Mutating a nanobody against a plasmid stabilization protein

A tryptophan on a short strand, beside a patch of helical surface, was the landmark of this site on a plasmid stabilization protein from Verrucomicrobiota. All structures and binding outcomes here were predicted by computation, not measured.

Target sequence: MKGIIWTAGAGRELQEIYEQLEEAHENSGAGLIEEVQRTLELLSAQPHMGSYFEKPTRKLLIAHRYGLIYSPETRGVVVLSFVDLRRDLQPLRKRIRDWFSR

Starting nanobody: QVQLQESGGGLVQPGGSLRLSCAASGFTISDHDMSWVRQAPGEGREWVSVITARGGSTYYVDSVKGRFTIARDNVKNTLYLLMDSLKSDDTAVYYCAKSYKLGNNVVPRYWGQGTQVTVSS

Structure prediction before any mutation:
Amino acid sequence: MKGIIWTAGAGRELQEIYEQLEEAHENSGAGLIEEVQRTLELLSAQPHMGSYFEKPTRKLLIAHRYGLIYSPETRGVVVLSFVDLRRDLQPLRKRIRDWFSR
Amino acid sequence: QVQLQESGGGLVQPGGSLRLSCAASGFTISDHDMSWVRQAPGEGREWVSVITARGGSTYYVDSVKGRFTIARDNVKNTLYLLMDSLKSDDTAVYYCAKSYKLGNNVVPRYWGQGTQVTVSS
Repeated sequence: MKGIIWTAGAGRELQEIYEQLEEAHENSGAGLIEEVQRTLELLSAQPHMGSYFEKPTRKLLIAHRYGLIYSPETRGVVVLSFVDLRRDLQPLRKRIRDWFSR
Repeated sequence: QVQLQESGGGLVQPGGSLRLSCAASGFTISDHDMSWVRQAPGEGREWVSVITARGGSTYYVDSVKGRFTIARDNVKNTLYLLMDSLKSDDTAVYYCAKSYKLGNNVVPRYWGQGTQVTVSS
């Protein structure tokens, strides 16, 4: 999949969730990663398919529970966060707003 | 019953070479992204190289580009890491992993027991 760039923070977030799922139930983490992979292939072809999260960032739902938070940019799709949507997202929204307010 | 068995590590002087092997059983390595991951003393794990499923595209962390080569032998179901121009910074335990390459992000799924590489003068 071409043009997908993970920030170090987003990469760590995905790895942590993957490990938690594998610890709790064998192969549930593998299922998550396979869905992420398929979603990234679609996203590579259609960078604007996600709904807005905090402009210009967008969100795609993964496994009915997680959000892939990304920004479509000329260098590619930048994955900014991978988060459990059941958590309070206001701190993440504020960090994104601050980052893009320049 | 998936198993990965690394071998070929050892003690080598700076500028030396090693060939690591990873024998896989319980799955076909060409169906998956496969990676080498290393862990230096007191450090976290770092992916070193990835070969992708089927097409066999290869990727390397910048610190090893031009020095290391990842390869696989589909008949023997074995992954290799050919390491040239070794430096002391390459000292680590090297693990073979079944992986997913997601752009610049690599998520390892299985670990073998690892093989120790030590580069010292």

Numbering ran sequentially along each chain. The nanobody relied mainly on its third binding loop, CDR3, where Leu102, Asn104 and Asn105 gathered around that tryptophan, target Trp6. Binder Tyr100 met target Ile33, binder Val107 and Arg109 met target Tyr18, and framework Arg45 formed a salt bridge with target Glu19. Each candidate was compared with the parent sequence, the best design up to that point.

The first candidate changed Arg109 to Met in CDR3. The arginine had rested against target Tyr18 and hydrogen-bonded to Asn27. According to the prediction, the mutant held the target better, and it became the parent sequence. Methionine touched target Tyr18, Ala30 and Ile33, while binder Tyr100 gained contact with target Gln37. A flexible, nonpolar chain probably suited this hydrophobic patch.

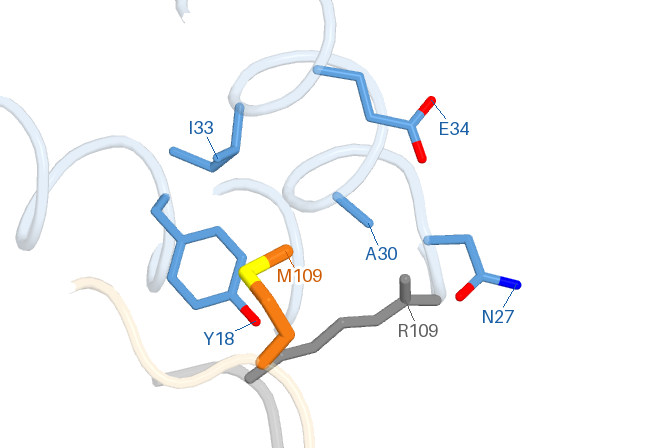
Arg109 to Met, with the old side chain gray, the new one orange, and target residues including Tyr18, Ala30 and Ile33 blue. Each close-up shows one of several predicted models, with close polar atoms joined by dashes; only those that persist from model to model count as bonds in the text.

Next came Gly103 to Tyr, at a CDR3 position that only grazed target Ile4. When this was modeled, the complex was greatly destabilized. No reliable arrangement emerged, perhaps because the loop had no room for a ring.

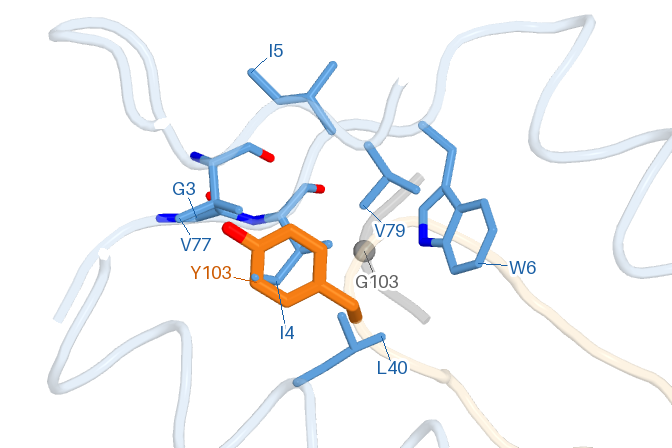
Gly103 to Tyr, overlaid on the parent pose near target Ile4, Ile5 and Trp6.

Another candidate paired Tyr100 to Thr with Val107 to Ile. Both old residues touched target Ile33, and the tyrosine also met Gln37 and hydrogen-bonded to Glu34. The modeled complex suggested looser binding. The nanobody shifted: Ile107 reached target Trp6, Ile33 and Gln37, Thr100 merely brushed target Gln15, and Met109 left target Ile33. Losing the ring may have mattered, but neither mutation was tested alone.

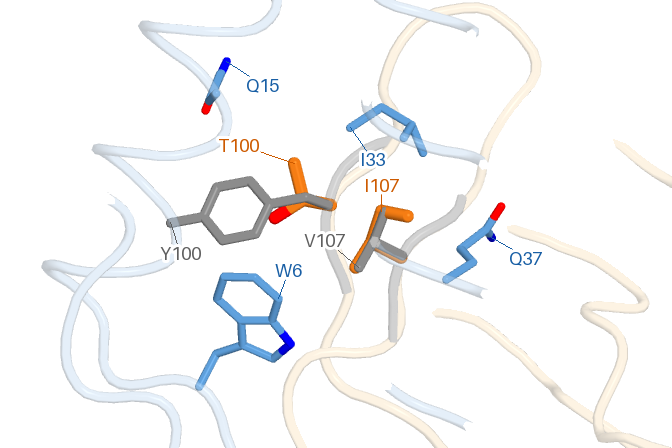
Tyr100 to Thr and Val107 to Ile, with the old binder overlaid on the new pose, near target Trp6, Gln15, Ile33 and Gln37.

Asn104 to Met replaced a residue that lay against target Ile5 and Trp6 and hydrogen-bonded to the Trp6 backbone. As a result, much predicted affinity was lost. In a shifted pose, methionine lay along target Gly3, Ile4 and Ile5, bonding backbone to backbone with Ile4. Other contacts formed, but binder Tyr100 lost target Glu34 and Gln37. The asparagine amide had probably helped align the loop with the strand.

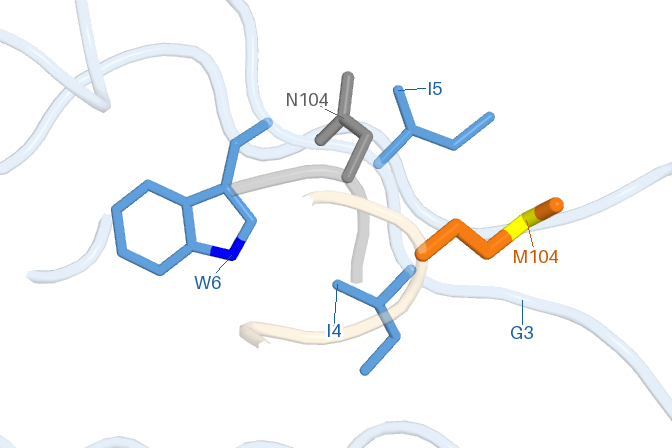
Asn104 to Met beside target Gly3, Ile4, Ile5 and Trp6.

Tyr100 to Thr was then combined with Asn104 to Phe, altering the contacts around target Ile33 and Trp6, respectively. The pair greatly weakened predicted binding. The nanobody could not be placed with confidence, possibly because its holds on helix and strand were disturbed together.

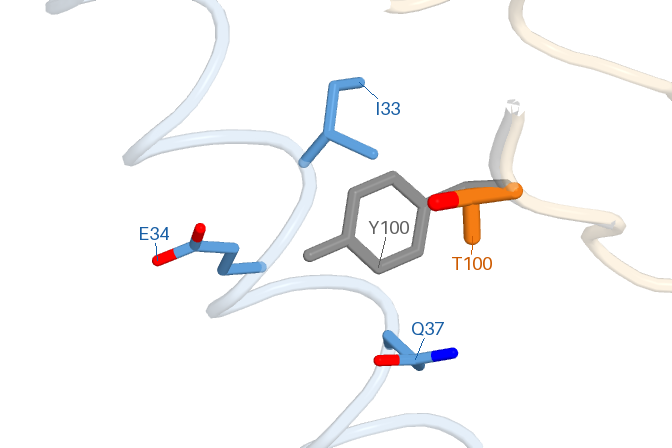
Tyr100 to Thr, overlaid on the parent pose near target Ile33, Glu34 and Gln37.

Val107 to Thr changed a side chain resting on target Ile33. According to the prediction, the binder became far worse at holding the target, and its position was uncertain. Threonine has nearly the shape of valine but swaps a methyl for a hydroxyl, so the likely cost was burying a polar group.

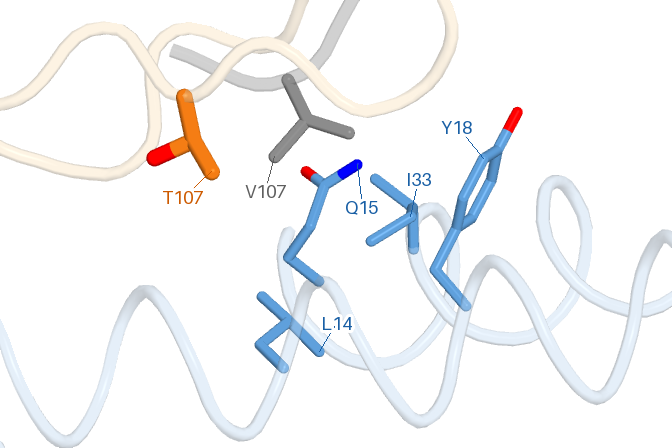
Val107 to Thr among target Leu14, Gln15, Tyr18 and Ile33.

Met109 to Tyr replaced the side chain touching target Tyr18, Ala30 and Ile33. In the model, the complex was severely destabilized and had no dependable geometry. A rigid ring may not have fitted where a flexible chain had.

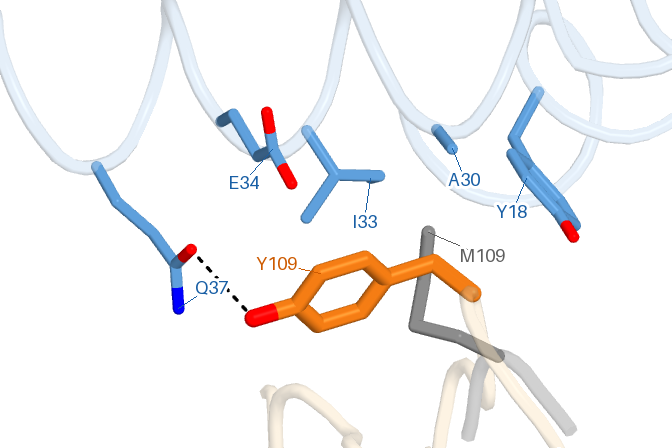
Met109 to Tyr near target Tyr18, Ala30 and Ile33.

Gly103 to Ser added a small polar side chain beside target Ile4. Modeling suggested much looser binding, with no settled pose. That so small an addition hurt hinted at very tight space, or at a backbone shape that only glycine adopts easily.

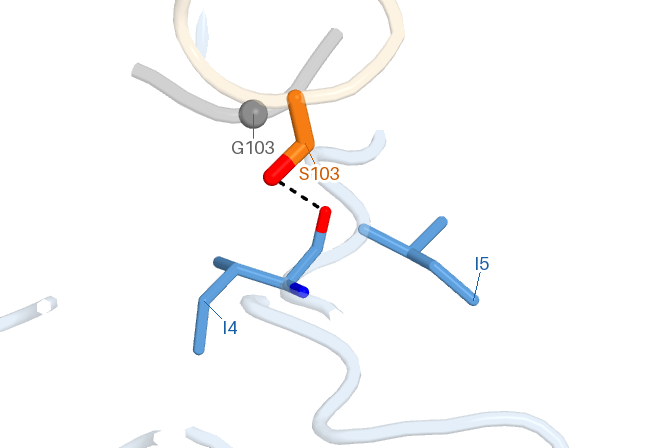
Gly103 to Ser beside target Ile4 and Ile5.

Gly103 to Asp put a negative charge at the same glancing contact with target Ile4. Predicted affinity fell steeply. The placement was unreliable, and the loss of glycine could have explained this without any effect of charge.

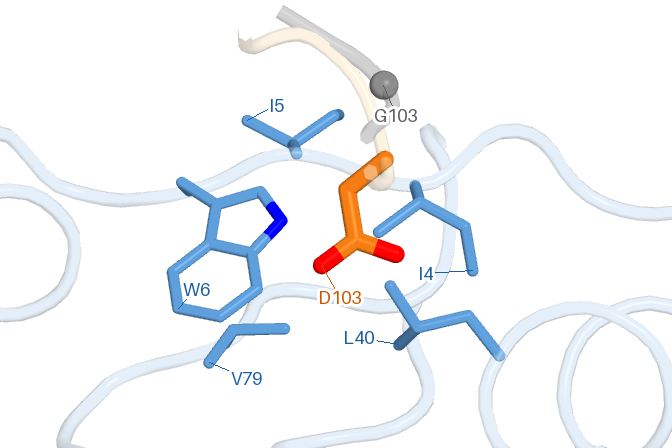
Gly103 to Asp, overlaid on the parent pose near target Ile4, Trp6 and Leu40.

The following candidate joined Tyr100 to Phe with Pro108 to Phe. The tyrosine had touched target Ile33, Glu34 and Gln37, while the proline, also in CDR3, scarcely reached target Tyr18. Together the mutations strengthened predicted binding, and both entered the parent sequence. Phe100 kept target Ile33 and Gln37 but gave up the Glu34 hydrogen bond. Phe108 lay against target Gln15 and hydrogen-bonded to it through its own backbone. Binder Val107 gained target Leu14, while Met109 lost target Ile33. Replacing proline frees a backbone NH, which may have helped, though the credit could not be divided.

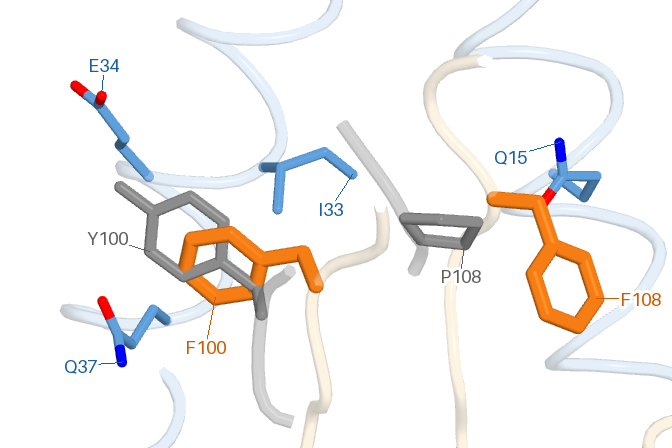
Tyr100 to Phe and Pro108 to Phe with target Gln15, Ile33, Glu34 and Gln37.

Arg54 to Gly altered a CDR2 residue with no lasting target contact. According to the prediction, the binder held the target about as well as before, and the parent sequence stayed unchanged. Glycine made no steady contact either, as expected outside the interface.

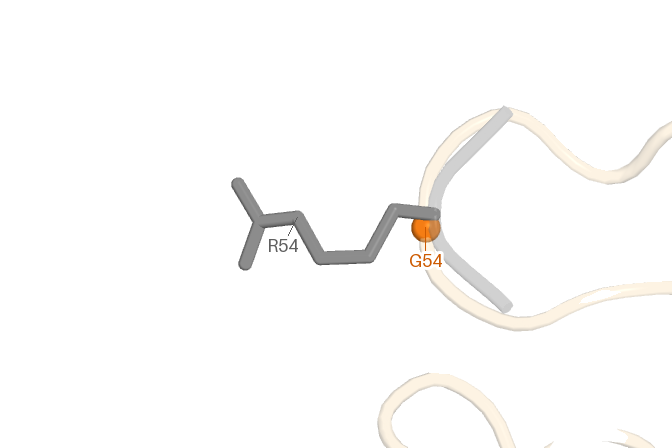
Arg54 to Gly, with no target residue close enough to be drawn.

Asn104 to Val removed the amide bonded to the backbone of target Trp6. When it was modeled, the complex was strongly destabilized, leaving no trustworthy pose. Like methionine, valine cannot make that side-chain hydrogen bond, a plausible shared cause.

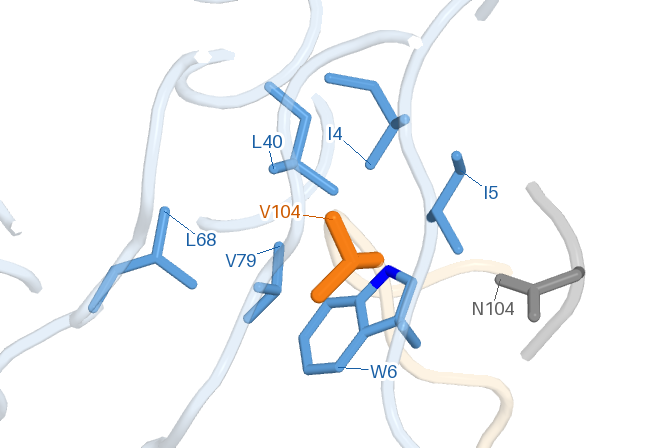
Asn104 to Val, overlaid on the parent pose near target Ile4, Ile5 and Trp6.

Met109 to Asp changed a residue that now touched target Tyr18 and Ala30, with a backbone hydrogen bond to Tyr18. The model suggested far looser binding and gave no clear placement. Aspartate was probably too short and polar to cover the target's ring, and nearby target glutamates may have repelled it.

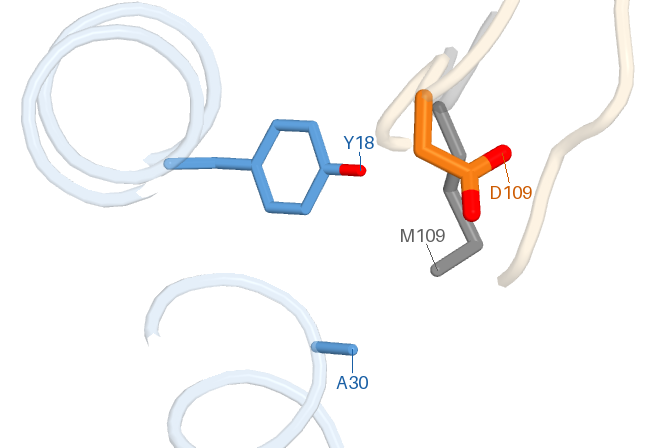
Met109 to Asp, overlaid on the parent pose near target Tyr18 and Ala30.

Phe100 to Lys exchanged the ring lying on target Ile33 and Gln37 for a charged chain. Much of the computed affinity was lost. The pose was unresolved, but a charge presumably suited the isoleucine surface poorly.

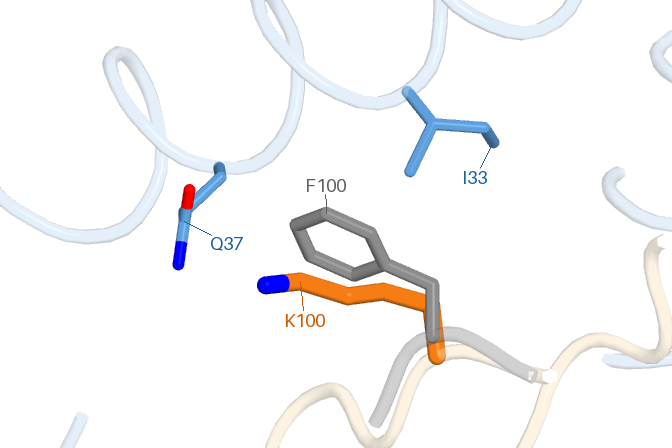
Phe100 to Lys, overlaid on the parent pose near target Ile33 and Gln37.

Gly103 to Val placed a branched side chain where glycine skimmed target Ile4. It sharply weakened predicted binding, and no convincing pose appeared. Aromatic, polar, charged and aliphatic replacements had now fared alike, pointing to a need for glycine itself.

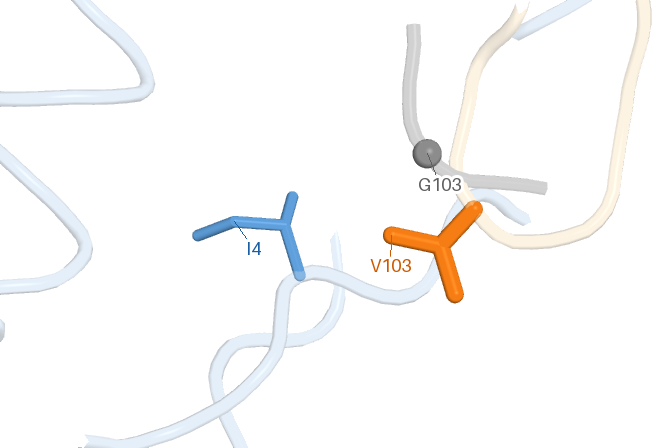
Gly103 to Val beside target Ile4.

Phe100 to Asn substituted a small amide for the ring against target Ile33 and Gln37. The binder was predicted to hold the target far less well. Asparagine kept only Ile33, which binder Met109 also regained. That apparently did not make up for a broad aromatic face.

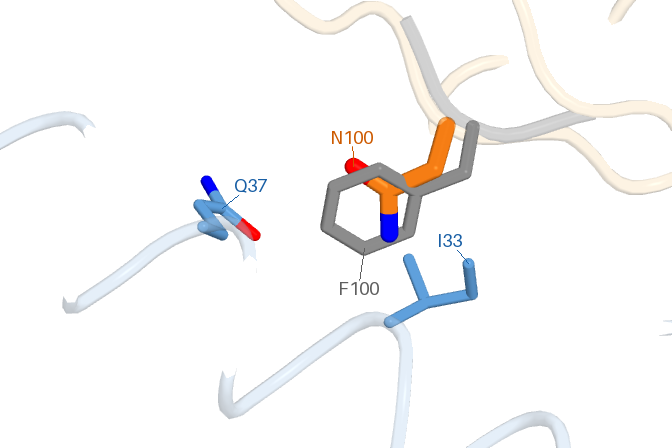
Phe100 to Asn with target Ile33 and Gln37.

Val106 to Thr came together with Phe108 to Ile in CDR3. The valine had brushed target Gln15, while the phenylalanine lay against it. When modeled, this complex was greatly destabilized. Thr106 remained marginal, and Ile108 kept the backbone hydrogen bond but lost the side-chain packing. The ring may therefore have mattered, although the threonine could also have contributed.

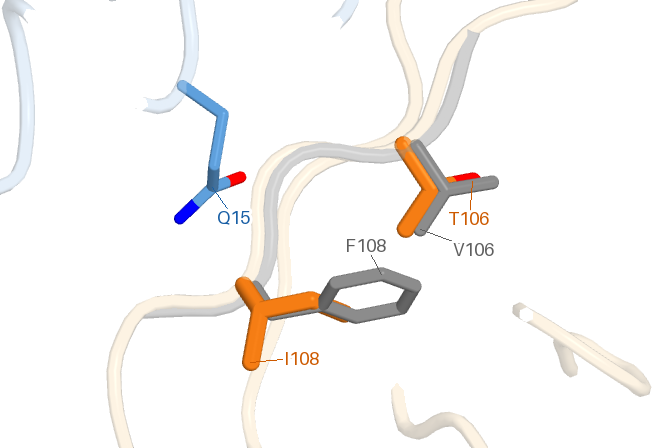
Val106 to Thr and Phe108 to Ile beside target Gln15.

Leu102 to Ile was paired with Val107 to Phe. The leucine had touched target Gln37 and Leu40, with a backbone hydrogen bond to Trp6, and the valine sat among target Leu14, Tyr18 and Ile33. The modeled complex suggested much looser binding. Ile102 kept its hydrogen bond but lost target Leu40, and Phe107 met target Trp6, Gly11 and Leu14, leaving Tyr18 and Ile33. Binder Asn104 gained a backbone bond to target Ile4. The ring may have outgrown the valine's niche, but the two effects were not separated.

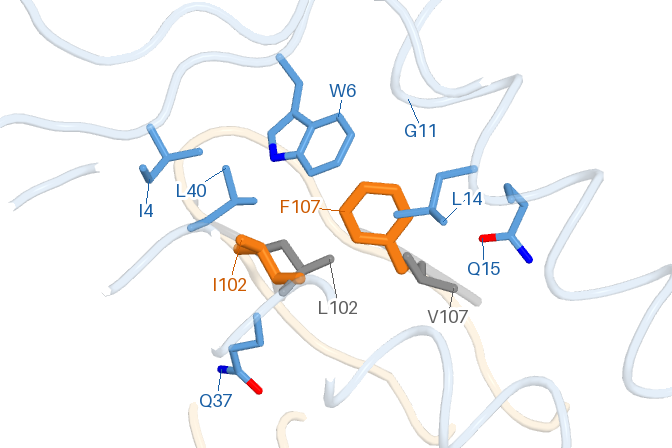
Leu102 to Ile and Val107 to Phe near target Trp6, Gly11, Leu14, Gln37 and Leu40.

Met109 to Arg restored the starting residue where methionine touched target Tyr18 and Ala30. As a result, predicted affinity was gained, and the mutation was kept. Arginine lay against target Tyr18 and Glu22 and formed salt bridges with Glu22 and Glu26. Binder Phe100 traded target Gln37 for Tyr18 and Ala30, and binder Leu102 traded target Leu40 for Ile33. The reversal probably reflected the changed loop: Phe100 could cover the patch that methionine had occupied, while arginine reached the acidic residues.

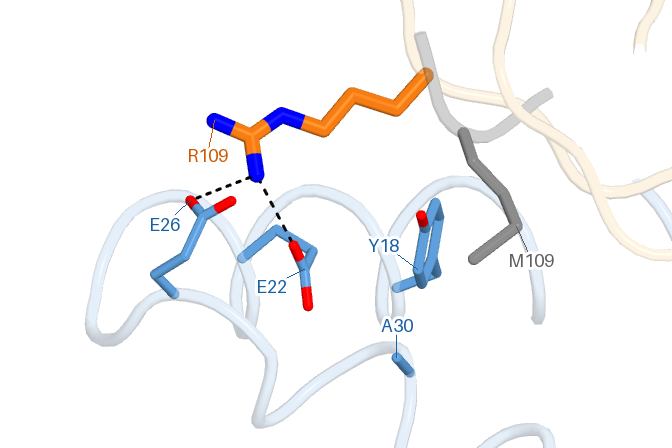
Met109 to Arg with target Tyr18, Glu22, Glu26 and Ala30.

This candidate was the best overall. It differed from the start only by Tyr100 to Phe and Pro108 to Phe, yet was predicted to bind far better, with a confidently modeled interface.

Final nanobody: QVQLQESGGGLVQPGGSLRLSCAASGFTISDHDMSWVRQAPGEGREWVSVITARGGSTYYVDSVKGRFTIARDNVKNTLYLLMDSLKSDDTAVYYCAKSFKLGNNVVFRYWGQGTQVTVSS

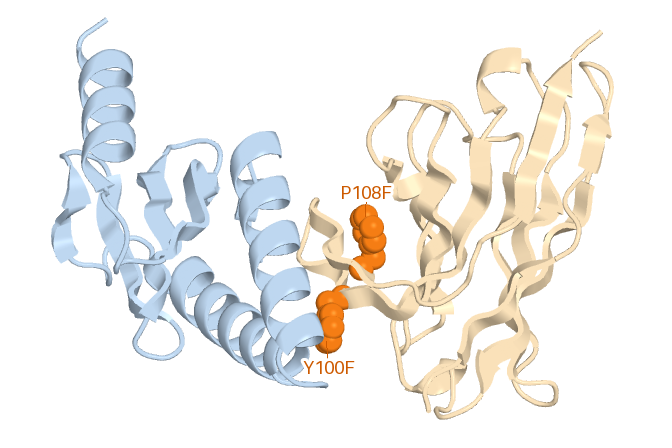
The final complex, with the target pale blue, the binder pale orange, and the changed side chains, Phe100 and Phe108, as orange spheres.

The predictions favored a CDR3 that gripped both strand and helices. At the strand, they favored binder Leu102 and Asn104 hydrogen-bonded to target Trp6, with glycine between them and Asn105 against the tryptophan. At the helices, they favored an aromatic ring at binder position 100 over target Ile33, a compact nonpolar valine at 107, and probably phenylalanine at 108 against target Gln15. Binder position 109 called for a long, flexible chain beside target Tyr18, with arginine preferred once both phenylalanines were present. It paired with target Glu22 and Glu26, as framework Arg45 did with target Glu19. The predictions disfavored every replacement tried for Gly103, hydrophobic substitutes for Asn104, small polar or charged residues at 100, a hydroxyl at 107, and aspartate or tyrosine at 109.